# Side-chain changes at a nanobody interface with a thioredoxin family protein

The surface covered by the nanobody comprised a short helix and neighbouring loops of a thioredoxin family protein from Halothiobacillus sp., where exposed hydrophobic side chains lay among charged ones. All structures and binding effects described here were computed rather than measured.

Target sequence: MGNGFYPDEWANVELKHLMQGSTLKQQTMDELKAAHPALFVLFGGIHCGVCQVIKPKLETLLSKNFPDIAFVYFDCEQHPDICGQSRVFSLPTIRFFLEGQLSLEKSRVFSLKELAQDIDRLYRLWHQ

Starting nanobody: EVQLVESGGGLVQAGGSLRLSCVASGIIDGLKFMAWYRQPPGNERDWVATIGTNVISYADSVKGRFTVSRDNAKNTLYLQMNSLEPEDTATYYCWDWNREIWGQGTLVTVSS

Backbone model:
Amino acid sequence: MGNGFYPDEWANVELKHLMQGSTLKQQTMDELKAAHPALFVLFGGIHCGVCQVIKPKLETLLSKNFPDIAFVYFDCEQHPDICGQSRVFSLPTIRFFLEGQLSLEKSRVFSLKELAQDIDRLYRLWHQ
Amino acid sequence: EVQLVESGGGLVQAGGSLRLSCVASGIIDGLKFMAWYRQPPGNERDWVATIGTNVISYADSVKGRFTVSRDNAKNTLYLQMNSLEPEDTATYYCWDWNREIWGQGTLVTVSS
Repeated sequence: MGNGFYPDEWANVELKHLMQGSTLKQQTMDELKAAHPALFVLFGGIHCGVCQVIKPKLETLLSKNFPDIAFVYFDCEQHPDICGQSRVFSLPTIRFFLEGQLSLEKSRVFSLKELAQDIDRLYRLWHQ
Repeated sequence: EVQLVESGGGLVQAGGSLRLSCVASGIIDGLKFMAWYRQPPGNERDWVATIGTNVISYADSVKGRFTVSRDNAKNTLYLQMNSLEPEDTATYYCWDWNREIWGQGTLVTVSS
């Protein structure tokens, strides 16, 4: 179950306990968007070296500077249904949702500095 | 280098069955994380099924009707499709997650 690099704290989403049948995987993404007005998702896997480097940096950046943004990590090898339904074809992929709408997406190679700037701009607009 | 070639598509009546194959060339360590996708005419590619080391998963629309499997002695991924319906009409592609490569696709047409 825990062969990926995702932190146990997202387990309050109860993804591990809700993975029965195919309806669970689509409802899980819709449920996350409904439960978290600001949601940041990282898609990765154990064969993604870049994912191993950026995941802890993203956790620190978000928890320190954007406490209202929920961070969720999906290991596509552990949760192939979620990545399949989300049409993820490249790793890492990040998607940032505000009020259930996709506001930012980046894949494969991206600057964490530029990402932080983009998040900051969107976060400030969201809080006005 | 690895190439994926799908085969087994064709025209079939509703309620029928087809078995698709995806043969991988150039693999020496077997197939690991593989998936089937399908692209209905004029639409995006939709996920169908994934087979990994310890997981097999299906889209809701095909669960109970489709079975994914692999034969690593032949470097081949299979999709057994039963109880086919017209909405299953699509070009079917295999996808290798580890190498991020697509096959060329095989067309399945299900007539009513």

Numbering is sequential along each chain and follows no antibody scheme. Each candidate was made from, and compared with, the best design so far, called the reference.

## CDR1 and the edge of CDR2

The change F33K replaced a CDR1 phenylalanine that rested against target E77. The candidate was predicted to bind far more loosely than the reference and was set aside. It could not be placed reliably on the target. Although lysine might seem to suit a glutamate, the flat packing surface of the ring probably mattered more than an opposite charge.

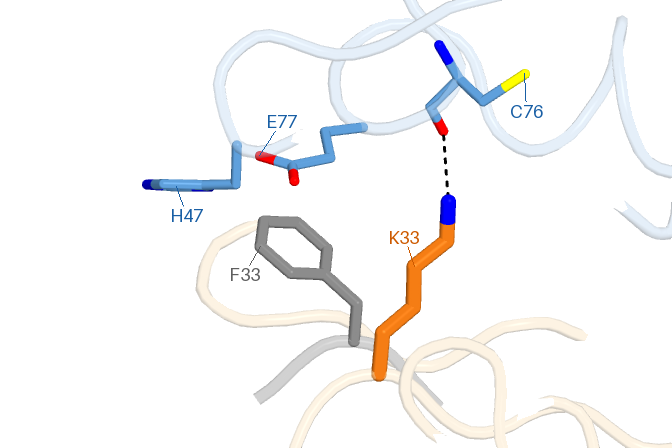
F33K beside target H47, C76 and E77, with the old side chain gray, the new one orange and target residues blue. Only one of the repeated predictions is pictured each time, with dashes for its possible hydrogen bonds; the text goes by what most predictions agree on, which may be fewer bonds.

In CDR2, S57T altered a serine that only grazed target P80 and D81. Carrying S57T, the binder was expected to attach less firmly, so serine stayed. Threonine made closer contact with P80, which left the decline unexplained.

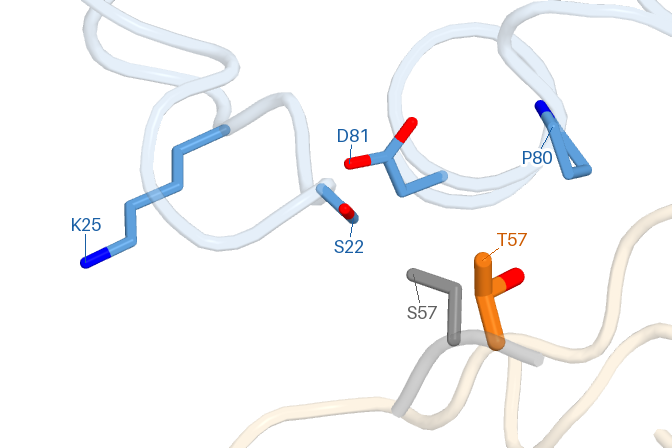
S57T with target S22, K25, P80 and D81.

## CDR3 and the hydrophobic patch

Binder W97, in CDR3, lay against target C83, V88 and L91. The change W97L left predicted binding about the same and was not adopted. Leucine merely brushed target E77, while binder E100 gained contact with target S90. The tryptophan's contacts apparently contributed little, or their loss was offset.

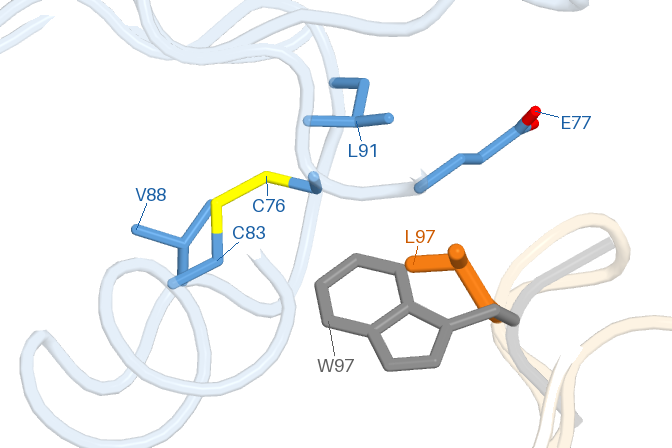
W97L with target E77, C83, V88 and L91.

W97Y exchanged the same tryptophan, on the same patch, for tyrosine. Binding was computed to be tighter, and this candidate became the reference. Y97 lay against target F89, while binder S57 and E100 settled against target P80 and S90, respectively. A smaller aromatic side chain may have seated the binder better, offering F89 a ring that leucine could not.

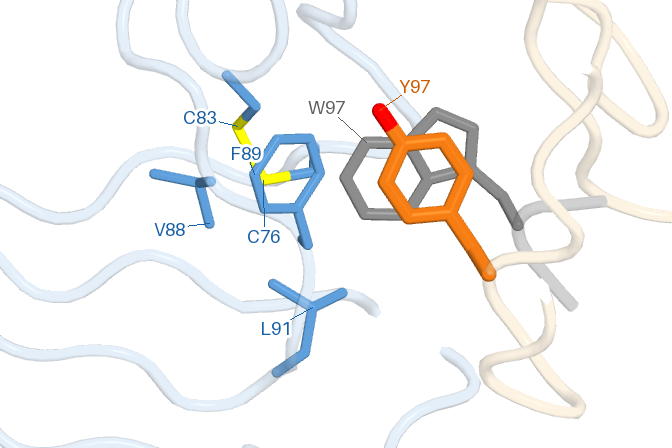
W97Y with target C83, V88, F89 and L91.

## Contacts spanning target E77, P80 and F89

S57N and W95F together changed the serine on target P80 and a CDR3 tryptophan on target F89. With both, the binder was predicted to attach much less firmly, and neither was kept. N57 only skimmed P80 and D81, and although F95 still met F89, binder Y97 no longer did. That loss may have contributed, but the two changes could not be separated.

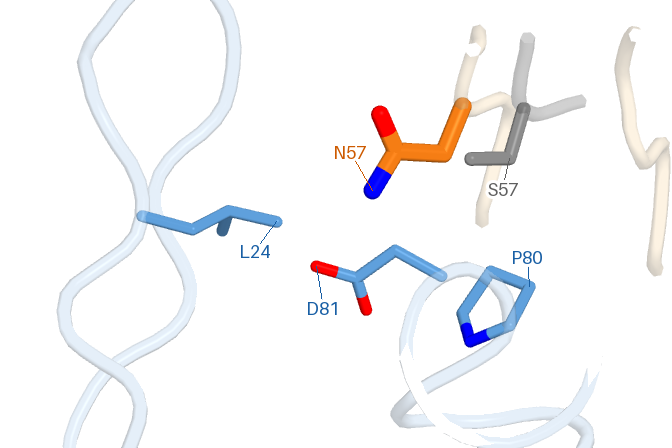
S57N with target L24, P80 and D81.

The next candidate combined F33K, S57Y and W95F, at positions that touched target C76 and E77, P80, and F89, respectively. The combination greatly worsened predicted binding and was dropped. No dependable binding orientation emerged, as with F33K alone, so the lysine may have been sufficient cause.

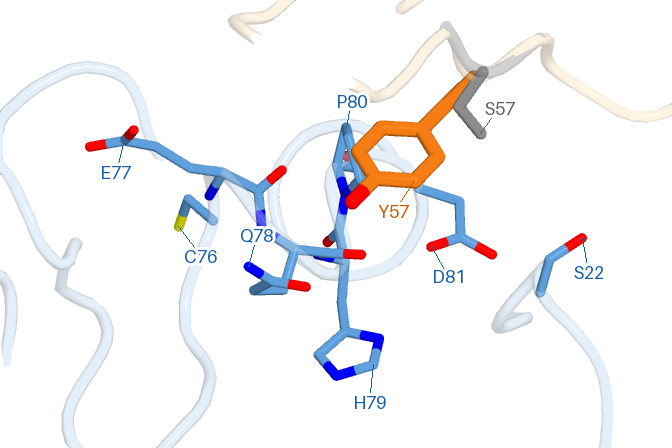
S57Y, with the variant laid onto the earlier design's pose, near target E77, P80 and D81.

W95I changed only the tryptophan lying against target F89. The modelled binder was looser than the reference, which was retained. Isoleucine scarcely reached F89. Binder R45 gained contact with that ring, and binder Y37 and Y97 formed hydrogen bonds to the target V88 backbone, but these seemingly did not repay the packing lost at position 95.

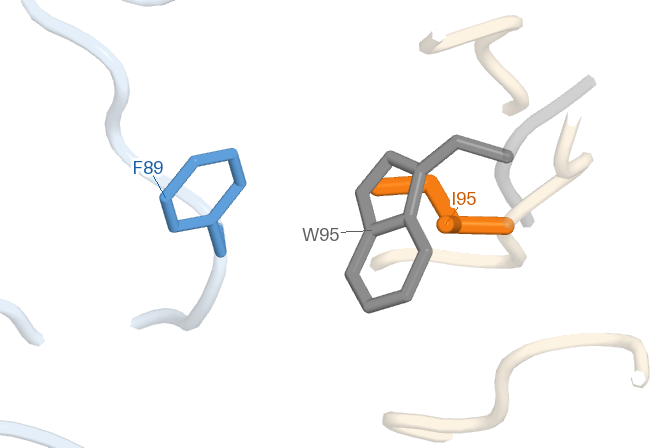
W95I beside target F89.

S57V was paired with E100S in CDR3. The serine had touched target P80, while the glutamate lay against target S90, hydrogen-bonded to it and formed a salt bridge with R108. Carrying the pair, the binder was expected to hold far less firmly, and the reference stood. V57 touched P80 and D81, but S100 hardly reached S90, L91 or R108, and binder Y97 left target F89. Serine was perhaps too short at position 100, a cost that new contacts from binder Y37, T53 and W95 did not cover, though V57 may have shared the blame.

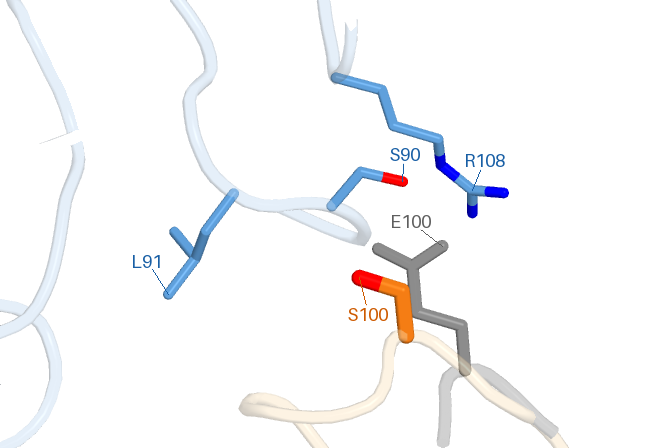
E100S with target S90, L91 and R108.

F33N, V55L and Y97N altered all three CDRs, at residues contacting target C76 and E77, P80, and F89, respectively. Together they left predicted binding roughly unchanged and were not carried forward. The binder adopted a different pose, with all three new side chains on F89 and L55 also on target V88. The result therefore said little about their fit in the original orientation.

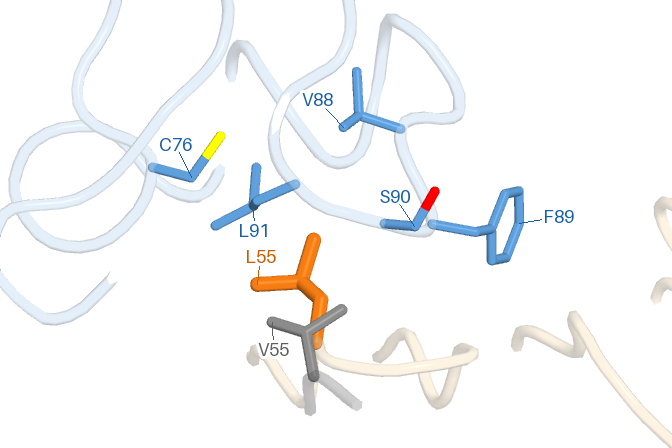
V55L, with the old binder laid onto the new pose, near target V88, F89 and S90.

The same positions, starting from the same contacts, next received F33D, V55I and Y97W. This candidate was computed to be far looser than the reference and was discarded. The pose again shifted: D33 formed a salt bridge with target R108, W97 met F89, and I55 had no persistent partner. The new charge pair apparently could not replace the original packing.

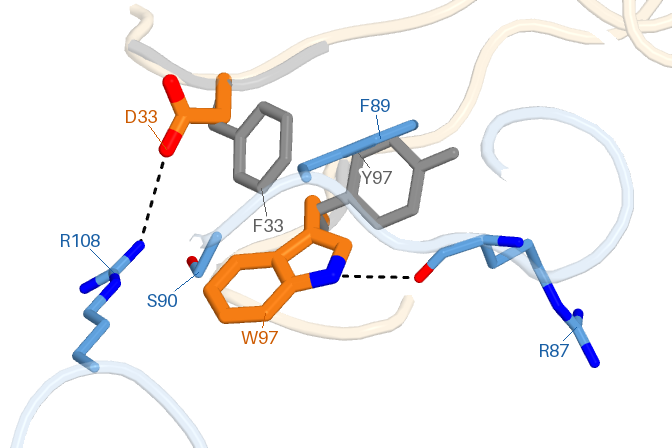
Y97W and F33D, with the old binder laid onto the new pose, near target R87, F89, S90 and R108.

## The flanks at target S90 and E77

E100I replaced the glutamate that engaged target S90 and R108. Carrying isoleucine, the binder was predicted to attach less firmly, so the change was not kept. I100 leaned on R108 but could form neither the salt bridge nor the side-chain hydrogen bond to S90, suggesting that this site preferred a polar group.

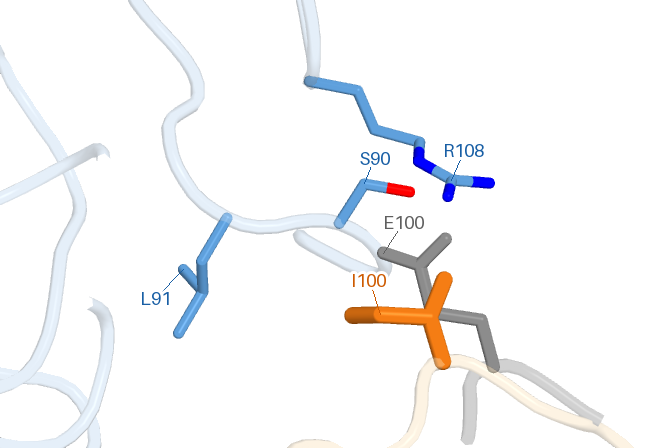
E100I with target S90, L91 and R108.

F33D, on its own, removed the ring that covered target C76 and E77. It sharply worsened predicted binding, and phenylalanine remained. No reliable pose was found. Aspartate plausibly both gave up the packing and brought a repelling negative charge close to E77.

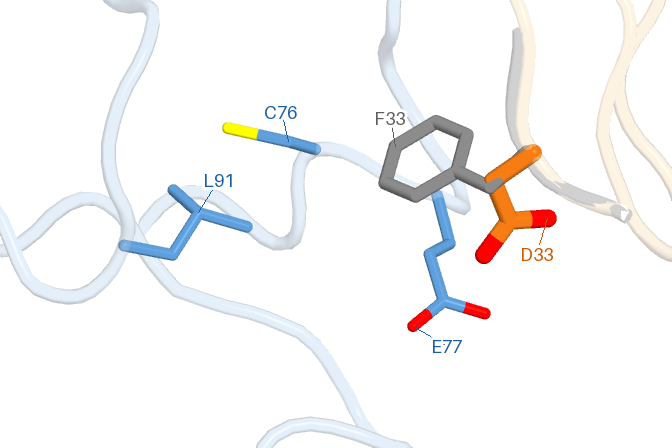
F33D, with the variant laid onto the earlier design's pose, near target C76, E77 and L91.

G52S and N54S changed CDR2 residues with no lasting target contact, and were accompanied by E100Q at the glutamate bonded to target S90 and R108. The candidate was predicted to bind more tightly and became the reference. S52 lay against target E77 and hydrogen-bonded to its backbone, while S54 lightly touched E77 and Q78. Q100 kept the S90 contacts without the salt bridge. Binder Y37 also bonded to the target V88 backbone, and Y97 reached target L91. Reach and hydrogen bonding thus seemed more important than charge at position 100, although no single change could be credited.

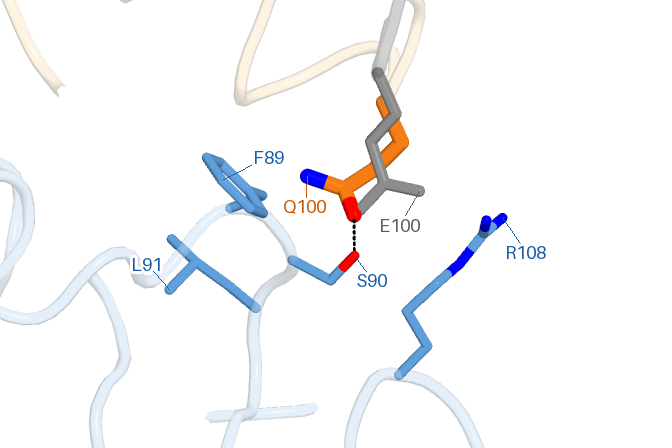
E100Q with target F89, S90, L91 and R108.

## CDR2 and the base of CDR3

T53Y altered a CDR2 threonine without a stable target partner, and W95L replaced the tryptophan that lay on target F89 and, in this reference, hydrogen-bonded to its backbone. Carrying both, the binder was expected to attach more firmly, and it became the reference. Y53 rested on target H47 and E77, L95 maintained packing with F89, and binder Y97 gained a hydrogen bond to the target V88 backbone. Tyrosine may have helped by extending the interface, and leucine's shape may have suited F89 better than isoleucine's, but neither change was tested alone.

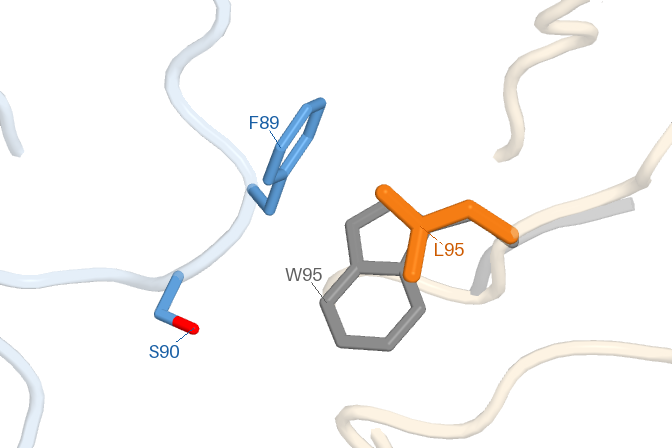
W95L with target F89 and S90.

S57K and L95R placed positive charges at positions touching target P80 and F89, respectively. The pair left predicted binding about level and was not adopted. K57 contacted P80 and D81, and R95 hydrogen-bonded to target S90 and the F89 backbone. Binder Y37 and Y97 lost their bonds to target V88, and binder W47 lost contact with P80, so gains and losses may have cancelled.

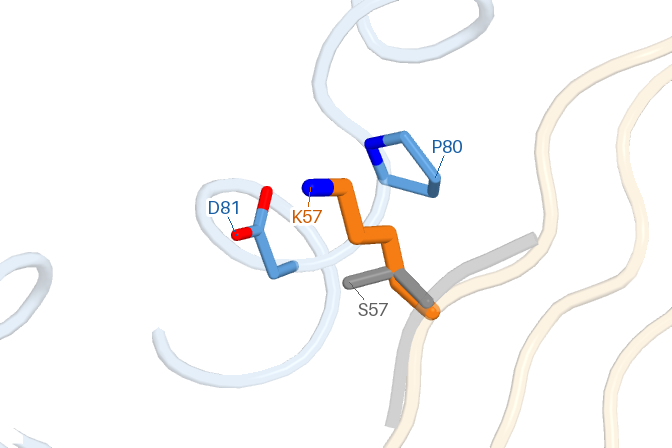
S57K with target P80 and D81.

F33M, Y53R and S54Y replaced the phenylalanine on target C76 and E77, the tyrosine on H47 and E77, and a serine that now hydrogen-bonded to Q78. The modelled binder was far looser than the reference, which was kept. M33 preserved the phenylalanine's partners, R53 touched and hydrogen-bonded to H47, Y54 lay on E77 and Q78, and binder S57 reached target D81. These contacts did not readily explain so large a decline, though losing the rings at positions 33 and 53 may have mattered.

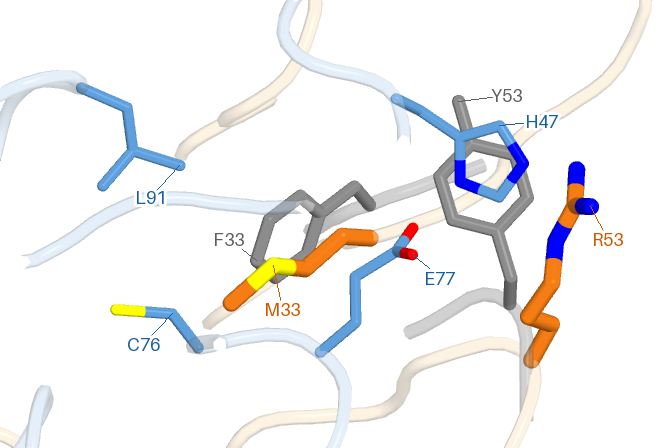
F33M and Y53R with target H47, C76, E77 and L91.

## The interface as a whole

The best design carried G52S, T53Y, N54S, W95L, W97Y and E100Q, and its predicted binding was far better than that of the starting nanobody.

Final nanobody: EVQLVESGGGLVQAGGSLRLSCVASGIIDGLKFMAWYRQPPGNERDWVATISYSVISYADSVKGRFTVSRDNAKNTLYLQMNSLEPEDTATYYCLDYNRQIWGQGTLVTVSS

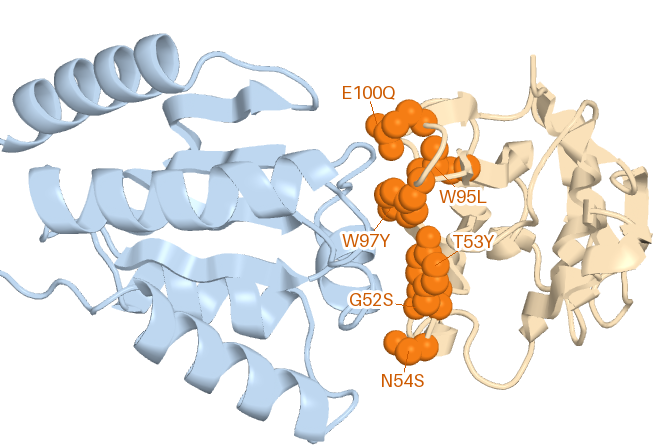
The whole final complex, with the target pale blue, the binder pale orange and side chains that differ from the start shown as orange spheres.

In the confidently predicted final interface, binder Y37, L95, Y97 and W102 gathered around target F89. Framework E44 and D46 formed salt bridges with target R87, and W47 covered the target helix at P80, D81, G84 and Q85. The framework positions were never varied, so their preferences remained untested.

Around target F89, the predictions favored tyrosine at binder position 97, the only improvement isolated by a single change, and a side chain at 95 that still reached F89. At 100, they favored a polar residue long enough to hydrogen-bond to target S90, with no need for a charge. Near target E77, they favored phenylalanine at 33 and, as parts of combined changes, serines at 52 and 54 with tyrosine at 53. Serine remained the safest choice at 57, beside target P80. They argued against lysine or aspartate at 33, threonine at 57, and isoleucine at 95 or 100.